A binder at this site on CutA, a cation tolerance protein from Chlamydiota, faces a helical surface where a few leucines and an isoleucine lie among many charged and polar side chains. The chemical problem is to cover the nonpolar carbon while leaving the nearby polar groups with either partners or water. The binder here is a nanobody of 113 residues.

Target sequence: MARIIQVQWTCATLEEAKQIAQLLLAQRLVACVNIIPKIESHFLWEGEYCREEEVKVLLKTTLDKYELLREIIEERSSYALPEITYLLVDGGNSAYLKWVEESVHQVLD

Starting nanobody: QVQLQESGGGLVQPGGSLRLSCAASGTIVRSSILGWYRQAPGKERELVASITKRGNLYYAESVEGRFTISRDNVKNTLYLQMNSLKPEDTAMYYCRDFIRESWGQGTQVTVSS

Here is the predicted structure of the unmutated complex.
Amino acid sequence: MARIIQVQWTCATLEEAKQIAQLLLAQRLVACVNIIPKIESHFLWEGEYCREEEVKVLLKTTLDKYELLREIIEERSSYALPEITYLLVDGGNSAYLKWVEESVHQVLD
Amino acid sequence: QVQLQESGGGLVQPGGSLRLSCAASGTIVRSSILGWYRQAPGKERELVASITKRGNLYYAESVEGRFTISRDNVKNTLYLQMNSLKPEDTAMYYCRDFIRESWGQGTQVTVSS
């Protein structure tokens, strides 16, 4: 079984999240996209406390697709440095994990 | 505005080789994220290989070690070198620009004895 990952992507707007999600799904680069339409991000930047409303996007795919999808997101993102990180999915229900793999490695008999 | 034109397909024996070309206009191959898809009769299009702006490569497991994607920035052309061809490689091959969402018209590859 290919290594399943959850990609964590933070972007500026819901519209951006939807457009890029559709681009990735249409090209079979991800199996599923979950959009959390409103998060608050808190951080320090150059000594200043910053608070921004953002969108969090969770993408289910396989590790072999990560570099391609990352560069696509970076090219389309409104941010110069978007968060595009991933977590390995070390376990889960096997039918779901198989569905993720088959969705991005489409083979029809 | 982006136009992609594939060429180099044909009929070839098992074990043979072909090199596909994708001539691009309206975009710069060096600064694009490009790939090759294929579609066999009755099947969905399948990503075969891609190359990103930074040069990161992807190959489908079924072709890894046999196919090589590359680009010629002077000619503004993407290539797919296909070696050790098998009957299951028979398909229409399409060039894809992942960002501008454009396809070429395709070039047929047929592998049969």
């Amino acid at each position: 079984m290919a290594r399943i990952i959850q990609v964590q992507w933070t972007c500026a707007t819901l519209e951006e999240a939807k457009q890029i999600a559709q681009l990735l799904l249409a090209q079979r680069l991800v199996a599923c996209v979950n959009i959390i339409p409103k998060i608050e991000s808190h951080f320090l930047w150059e000594g200043e406390y910053c608070r921004e409303e953002e969108v969090k996007v969770l993408l289910k795919t396989t590790l072999d697709k990560y570099e391609l999808l990352r560069e696509i997101i970076e090219e389309r993102s409104s941010y110069a440095l978007p968060e595009i990180t991933y977590l390995l999915v070390d376990g889960g229900n096997s039918a779901y994990l198989k569905w993720v793999e088959e969705s991005v490695h489409q083979v029809l008999d | 505005q982006v136009q992609l034109q594939e060429s180099g397909g044909g009929l070839v024996q098992p074990g043979g080789s072909l090199r596909l070309s994708c001539a691009a206009s309206g975009t710069i191959v060096r600064s694009s994220i490009l790939g090759w898809y294929r579609q066999a009769p009755g099947k969905e299009r399948e990503l075969v290989a891609s190359i990103t702006k930074r040069g990161n490569l992807y190959y489908a497991e079924s072709v890894e070690g046999r196919f090589t994607i590359s680009r010629d920035n002077v000619k503004n052309t993407l290539y797919l070198q296909m070696n050790s061809l098998k009957p299951e490689d028979t398909a229409m091959y399409y060039c894809r620009d992942f960002i501008r969402e454009s396809w070429g018209q395709g070039t047929q590859v047929t592998v049969s004895s």

All structures and binding outcomes below come from a prediction model, and none has been measured. Residues are numbered sequentially along each chain, without an antibody numbering scheme. Each trial makes replacements in the working design, the best nanobody so far, and is compared with it.

## Trial 1

The variant I33V/N56R/Y58M shows a large loss of predicted affinity. In the starting binder, I33 in CDR1 rests on target E71 and I72, while in CDR2 N56 hydrogen-bonds to target E71 and Y58 lies against target D64 and K65. The model cannot place the variant reliably, so there are no new contacts to read, and no single replacement can be blamed.

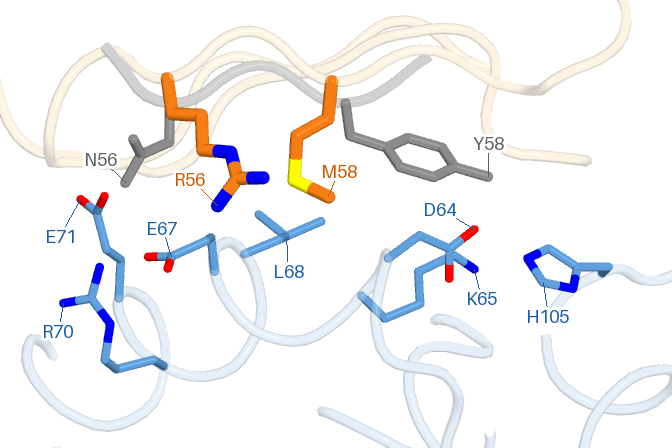
N56R and Y58M laid onto the earlier pose near target D64, K65, E67 and E71, with old side chains gray, new ones orange and target residues blue. Throughout, dashed lines are the polar contacts of just the one model drawn; a bond that most other predictions lack is treated as absent in the text.

## Trial 2

In this binder, R54Y/N56H/F98Y sharply reduces predicted binding. Binder R54 in CDR2 had formed a salt bridge with target E74, and F98 in CDR3 had nestled against target Q27, L29, L68 and I72. A hydroxyl could be costly in such nonpolar surroundings, but with three changes and no dependable pose, that is only a guess.

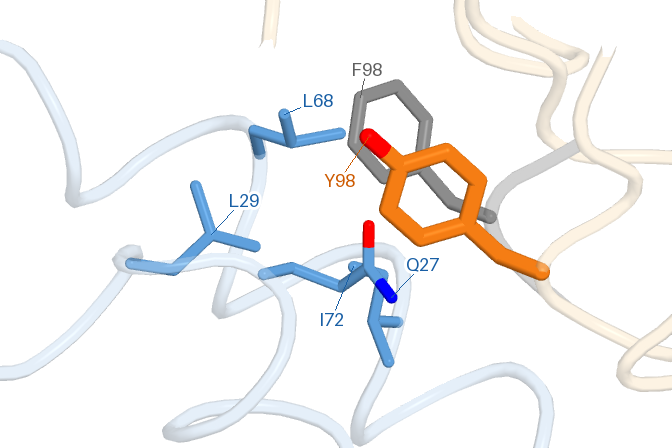
F98Y beside target Q27, L29, L68 and I72.

## Trial 3

The S50L variant is predicted to bind the target far worse. Binder S50 in CDR2 touches target L68, so leucine might look like a natural partner. Yet the model no longer finds a convincing complex, which suggests that there is too little room for the larger side chain.

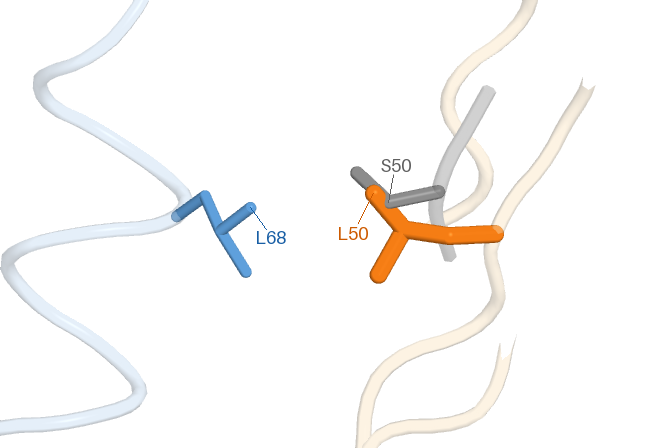
S50L next to target L68.

## Trial 4

Per the model, binding after S50A/R54N/Y58D moves steeply downward, and the pose becomes uncertain. Alanine is a modest change beside target L68, and asparagine gives up the salt bridge to target E74. Aspartate swaps a broad ring for a negative charge near target D64, a plausible liability that this trial does not isolate.

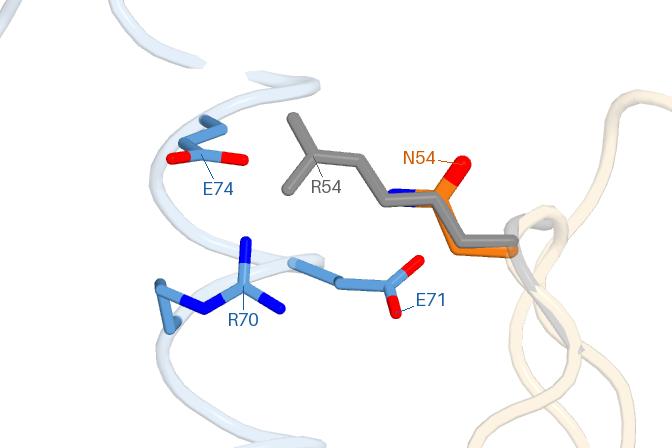
R54N near target R70, E71 and E74.

## Trial 5

It seems from the prediction that R54S/N56S/I99V is favorable to binding, and it becomes the working design. Binder R54 had paired with target E74 but also sat near the like charge of target R70. Serine loses both interactions, keeps the backbone hydrogen bond to target E71 and adds another bond to that residue.

Binder S56 now rests on target E67 instead of bonding to E71, while V99 in CDR3 retains the isoleucine's contacts with target I72, E75 and R76. Relief of charge repulsion may contribute, though the three replacements share the credit.

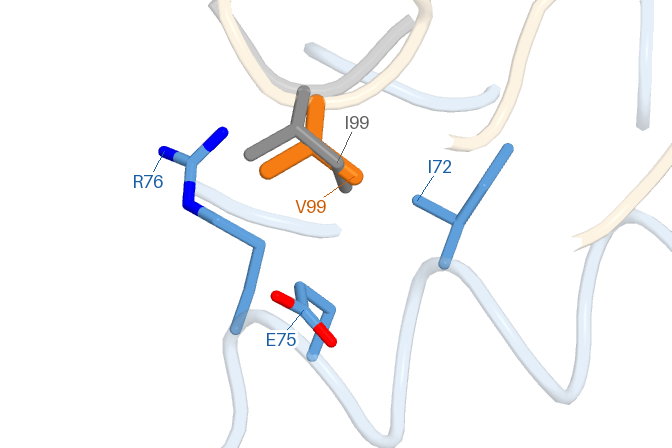
I99V against target I72, E75 and R76.

## Trial 6

T52N/R96N/F98Y is flagged by the model as probably much looser than the working design. Binder T52 in CDR2 had touched target L68 and hydrogen-bonded to target E71, and R96 in CDR3 had bonded to target Q27. No trustworthy pose remains. This is a second setback involving F98Y, but again it has company.

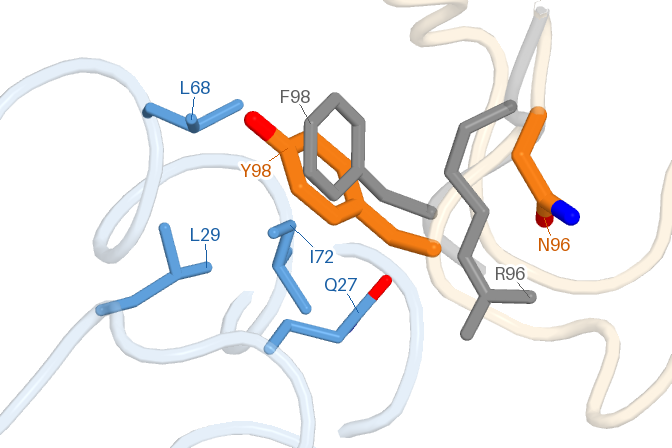
F98Y and R96N laid onto the earlier pose near target Q27, L29, L68 and I72.

## Trial 7

The variant I33F/R96H/E101D brings a loss of predicted affinity. Binder F33 reaches target L68 as well as E71 and I72, and H96 still hydrogen-bonds to target Q27. In CDR3, the shorter D101 stays on target L23 but lacks the salt bridge that E101 makes with target R76 in the working design.

Elsewhere, binder Y37 and K53 gain packing contacts, while S50 leaves target L68 and V99 stops packing on target I72 and R76. A larger ring may shift its neighbors, so an added contact need not be a net gain.

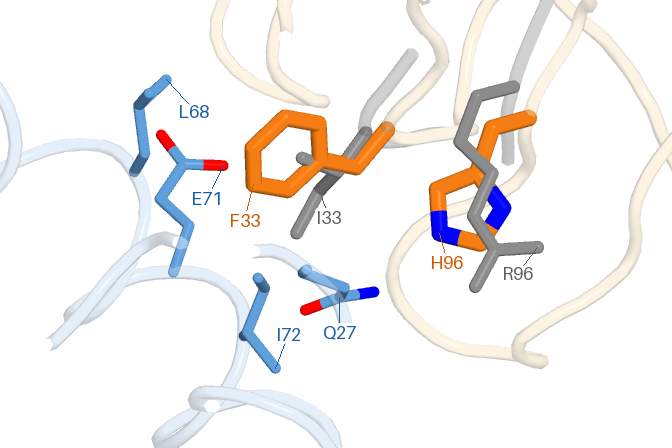
I33F and R96H with target Q27, L68, E71 and I72.

## Trial 8

In this binder, S50T greatly reduces predicted binding and leaves no reliable pose. Threonine keeps serine's hydroxyl and adds just one methyl group, at a position touching target L68. Taken with S50L, this suggests a tight space that even a small branch can overfill.

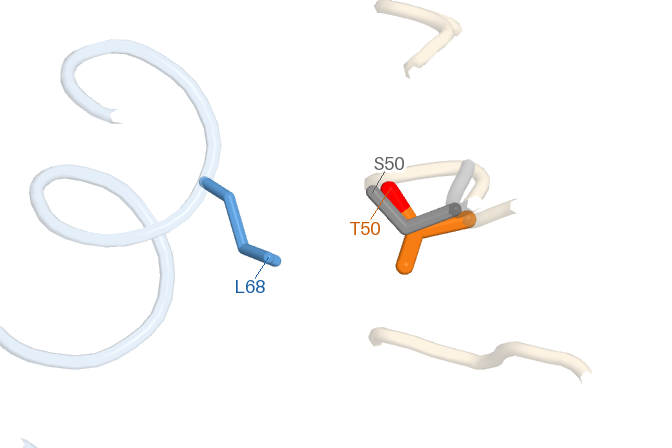
S50T next to target L68.

## Trial 9

The S31D variant probably binds the target better, according to the model, and is carried forward. Neither serine nor aspartate at this CDR1 position touches the target consistently, so the contacts do not explain the gain. An effect on loop shape or overall charge is possible.

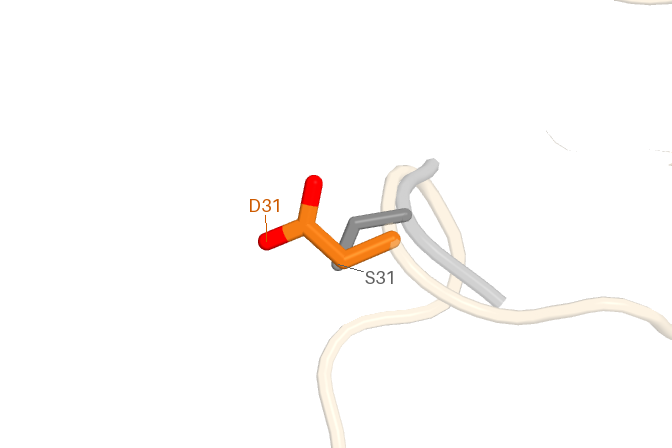
S31D, with no target residue close enough to be drawn.

## Trial 10

Per the model, binding after I33T/S56I/F98H moves far downward. Binder positions 33 and 98, which both cover target I72, become more polar, while position 56 puts a bulkier nonpolar group by target E67. Poorer cover for the nonpolar patch is a reasonable inference, but the variant cannot be positioned well enough to check it.

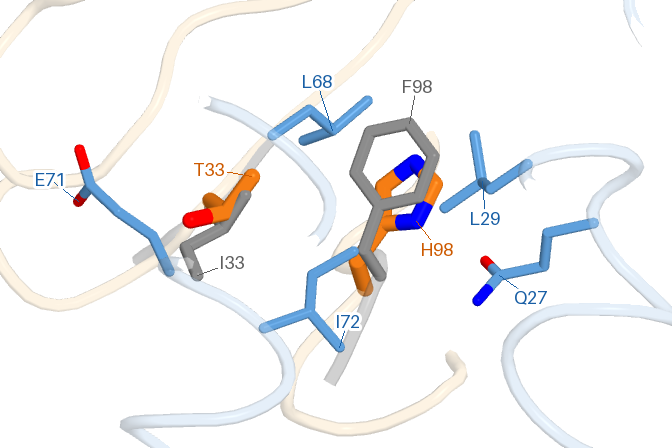
F98H and I33T laid onto the earlier pose near target Q27, L29, L68, E71 and I72.

## Trial 11

It seems that Y58E, placed in the working design, is strongly unfavorable to predicted binding. The tyrosine had lain across target D64 and K65. Glutamate forms a salt bridge with K65 but also approaches the negative D64, and binder R100 picks up a salt bridge with target E75. Two new ion pairs apparently cannot make up for the lost ring and the repulsion. When adding a charge, look at all of its neighbors.

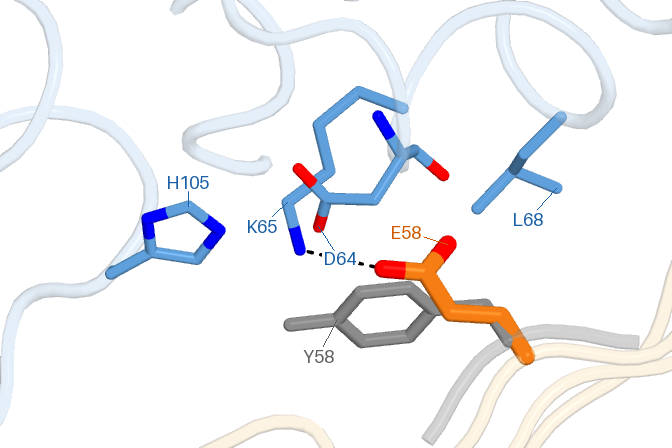
Y58E among target D64, K65, L68 and H105.

## Trial 12

S32A/S54R/S56T/V99I is flagged in the prediction as probably looser than the working design. Binder R54 regains its salt bridge with target E74, along with its closeness to target R70, and the hydrogen bonds from positions 53 and 54 to target E71 disappear. Binder T56 adds a bond to E71, I99 repeats valine's contacts, and position 32 stays out of steady contact. The result echoes trial 5 in suggesting that arginine is a poor choice at 54, without isolating it.

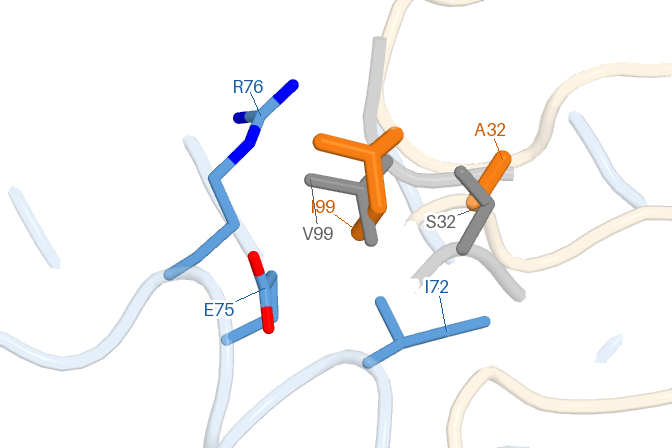
V99I and S32A, shown with target I72, E75 and R76.

## Trial 13

The variant F98L gives a loss of predicted affinity. Leucine keeps the backbone hydrogen bond to target Q27 and still meets Q27, L68 and I72, but it misses target L29. Binder R96 also loses its bond to Q27, and binder S56 comes off target E67. Being nonpolar appears insufficient here, since the phenyl ring spans more of the patch.

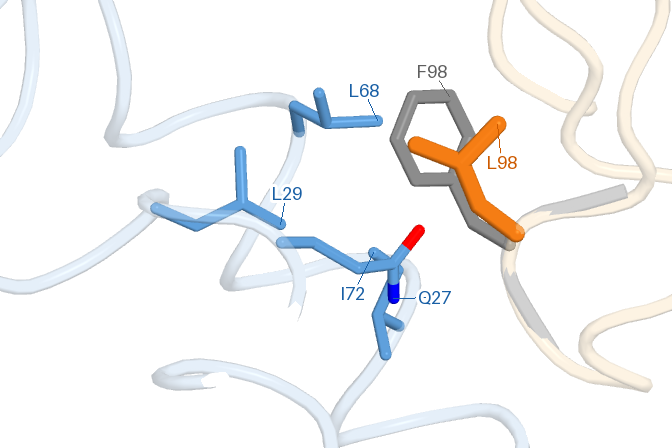
F98L against target Q27, L29, L68 and I72.

## Trial 14

In this binder, I33T reduces predicted binding. Isoleucine sat firmly on target E71 and I72, whereas threonine only grazes target L68 and E71. Binder T52 loses its hydrogen bond to E71 too, and a new salt bridge between binder R100 and target E75 does not compensate. Both side chains are beta-branched, so the likely cause is the loss of nonpolar bulk.

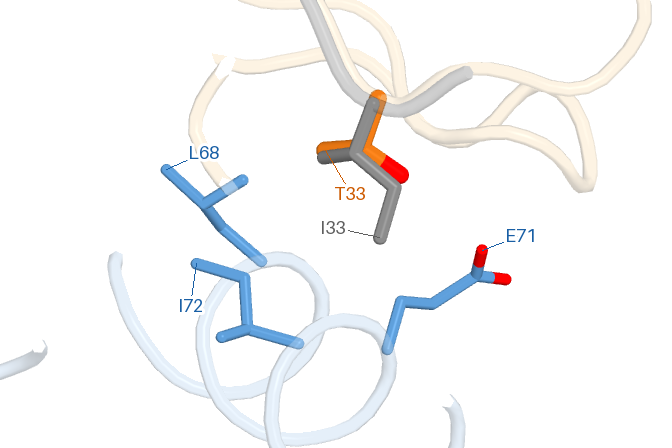
I33T near target L68, E71 and I72.

## Trial 15

The S54T variant is predicted to bind the target about equally, and the working design keeps serine. Threonine preserves both hydrogen bonds to target E71 and adds some packing against it. The extra methyl that was so costly at binder position 50 appears to have room here.

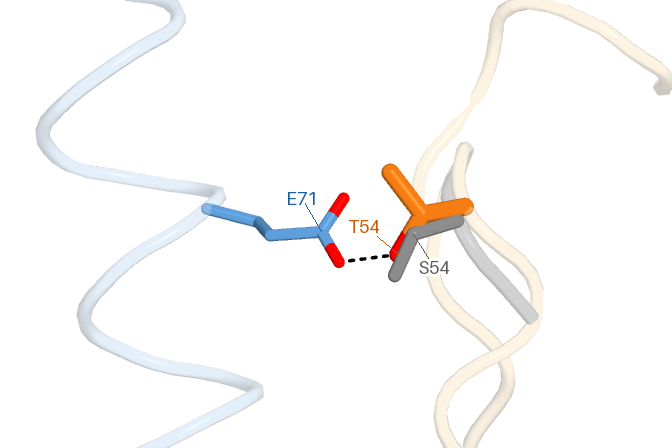
S54T beside target E71.

## Trial 16

Per the model, binding after T52S/S56A/F98Q moves sharply downward, with no credible pose. The binder gives up a methyl near target L68, a hydroxyl near target E67 and the ring over target L29, L68 and I72. Given trial 13, the ring is the main suspect, although the other two replacements may contribute.

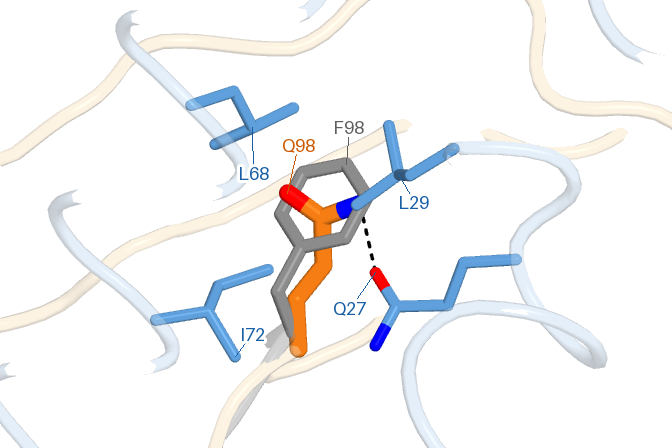
F98Q near target Q27, L29, L68 and I72.

## Trial 17

It seems that F98R is highly unfavorable to modelled binding, and again the complex cannot be placed with confidence. This time position 98 changes alone. Arginine is large, but covering target L29, L68 and I72 would probably strip water from its charged tip, so size is no substitute for a nonpolar face.

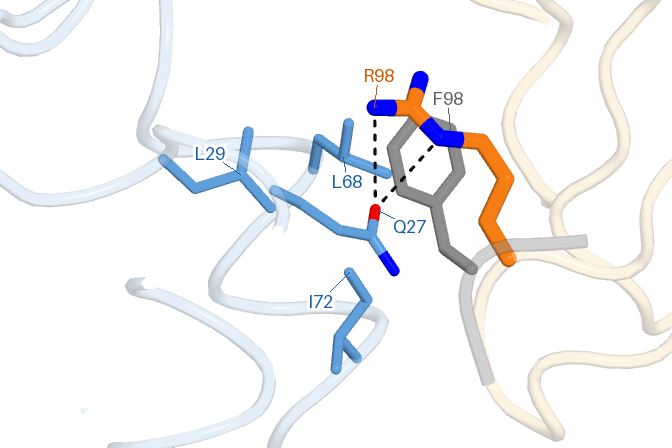
F98R near target Q27, L29, L68 and I72.

## Trial 18

I28T/S50G/G55D/R96F is flagged by the model as probably tighter than the working design, and takes its place. Binder F96 lies against target Q27 without arginine's hydrogen bond. The framework residue Y37 now bonds to the side chain of Q27 instead of its backbone, while binder F98 loses its backbone bond to Q27 and V99 leaves target I72.

Binder G50 has no steady contact with the target, and neither do positions 28 and 55, before or after. Glycine fits the idea that position 50 is crowded, but the gain belongs to all four replacements together.

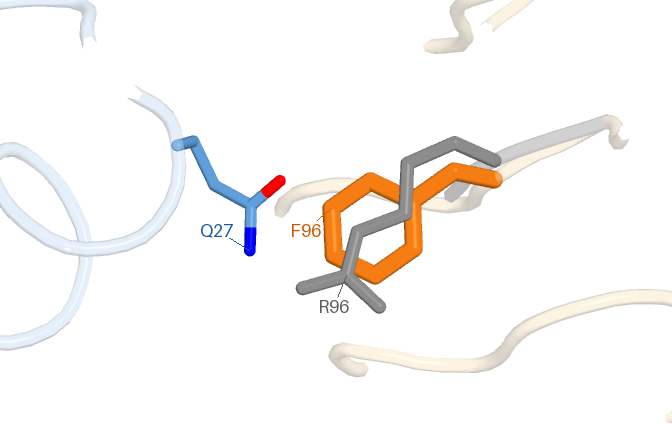
R96F against target Q27.

## What this target asks of a binder

The design from trial 18 is the best overall, with a confidently modelled interface and far better predicted binding than the start. It carries I28T/S31D/S50G/R54S/G55D/N56S/R96F/I99V.

Final nanobody: QVQLQESGGGLVQPGGSLRLSCAASGTTVRDSILGWYRQAPGKERELVAGITKSDSLYYAESVEGRFTISRDNVKNTLYLQMNSLKPEDTAMYYCFDFVRESWGQGTQVTVSS

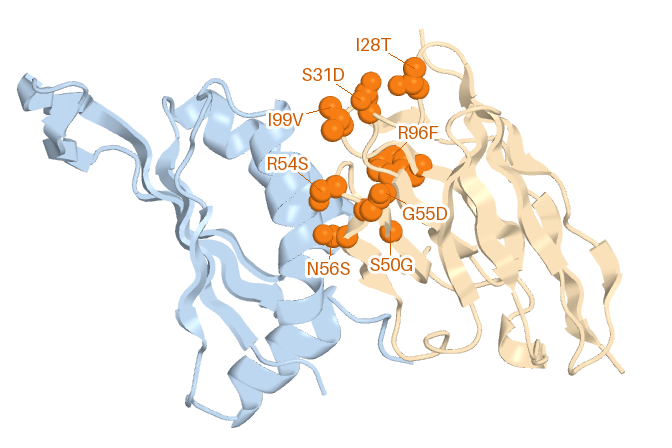
The final complex, with the target pale blue, the binder pale orange and side chains that differ from the start as orange spheres.

The predictions favor a nonpolar center, with binder F98 spanning target Q27, L29, L68 and I72, and binder I33 on target E71 and I72. They also favor tyrosine at binder position 58, across target D64 and K65, and a very small residue at 50. Single replacements support each of these preferences.

Around that center, target E71 takes hydrogen bonds from binder T52, the backbone of K53, and position 54, where serine and threonine serve about equally. Binder S56 rests on target E67, F96 and Y37 meet target Q27, and V99 covers target E75 and R76. Salt bridges join binder E44, K53 and E101 to target R28, E75 and R76 respectively, though none was tested alone. The acid at binder position 31 is favored for reasons the contacts do not reveal.

The predictions argue against added bulk at binder position 50, a smaller or charged side chain at 98, a small polar one at 33, and an acid at 58 beside target D64. Less firmly, they discourage arginine at 54 beside target R70. On this surface, they favor close packing and well-placed hydrogen bonds over simply adding salt bridges.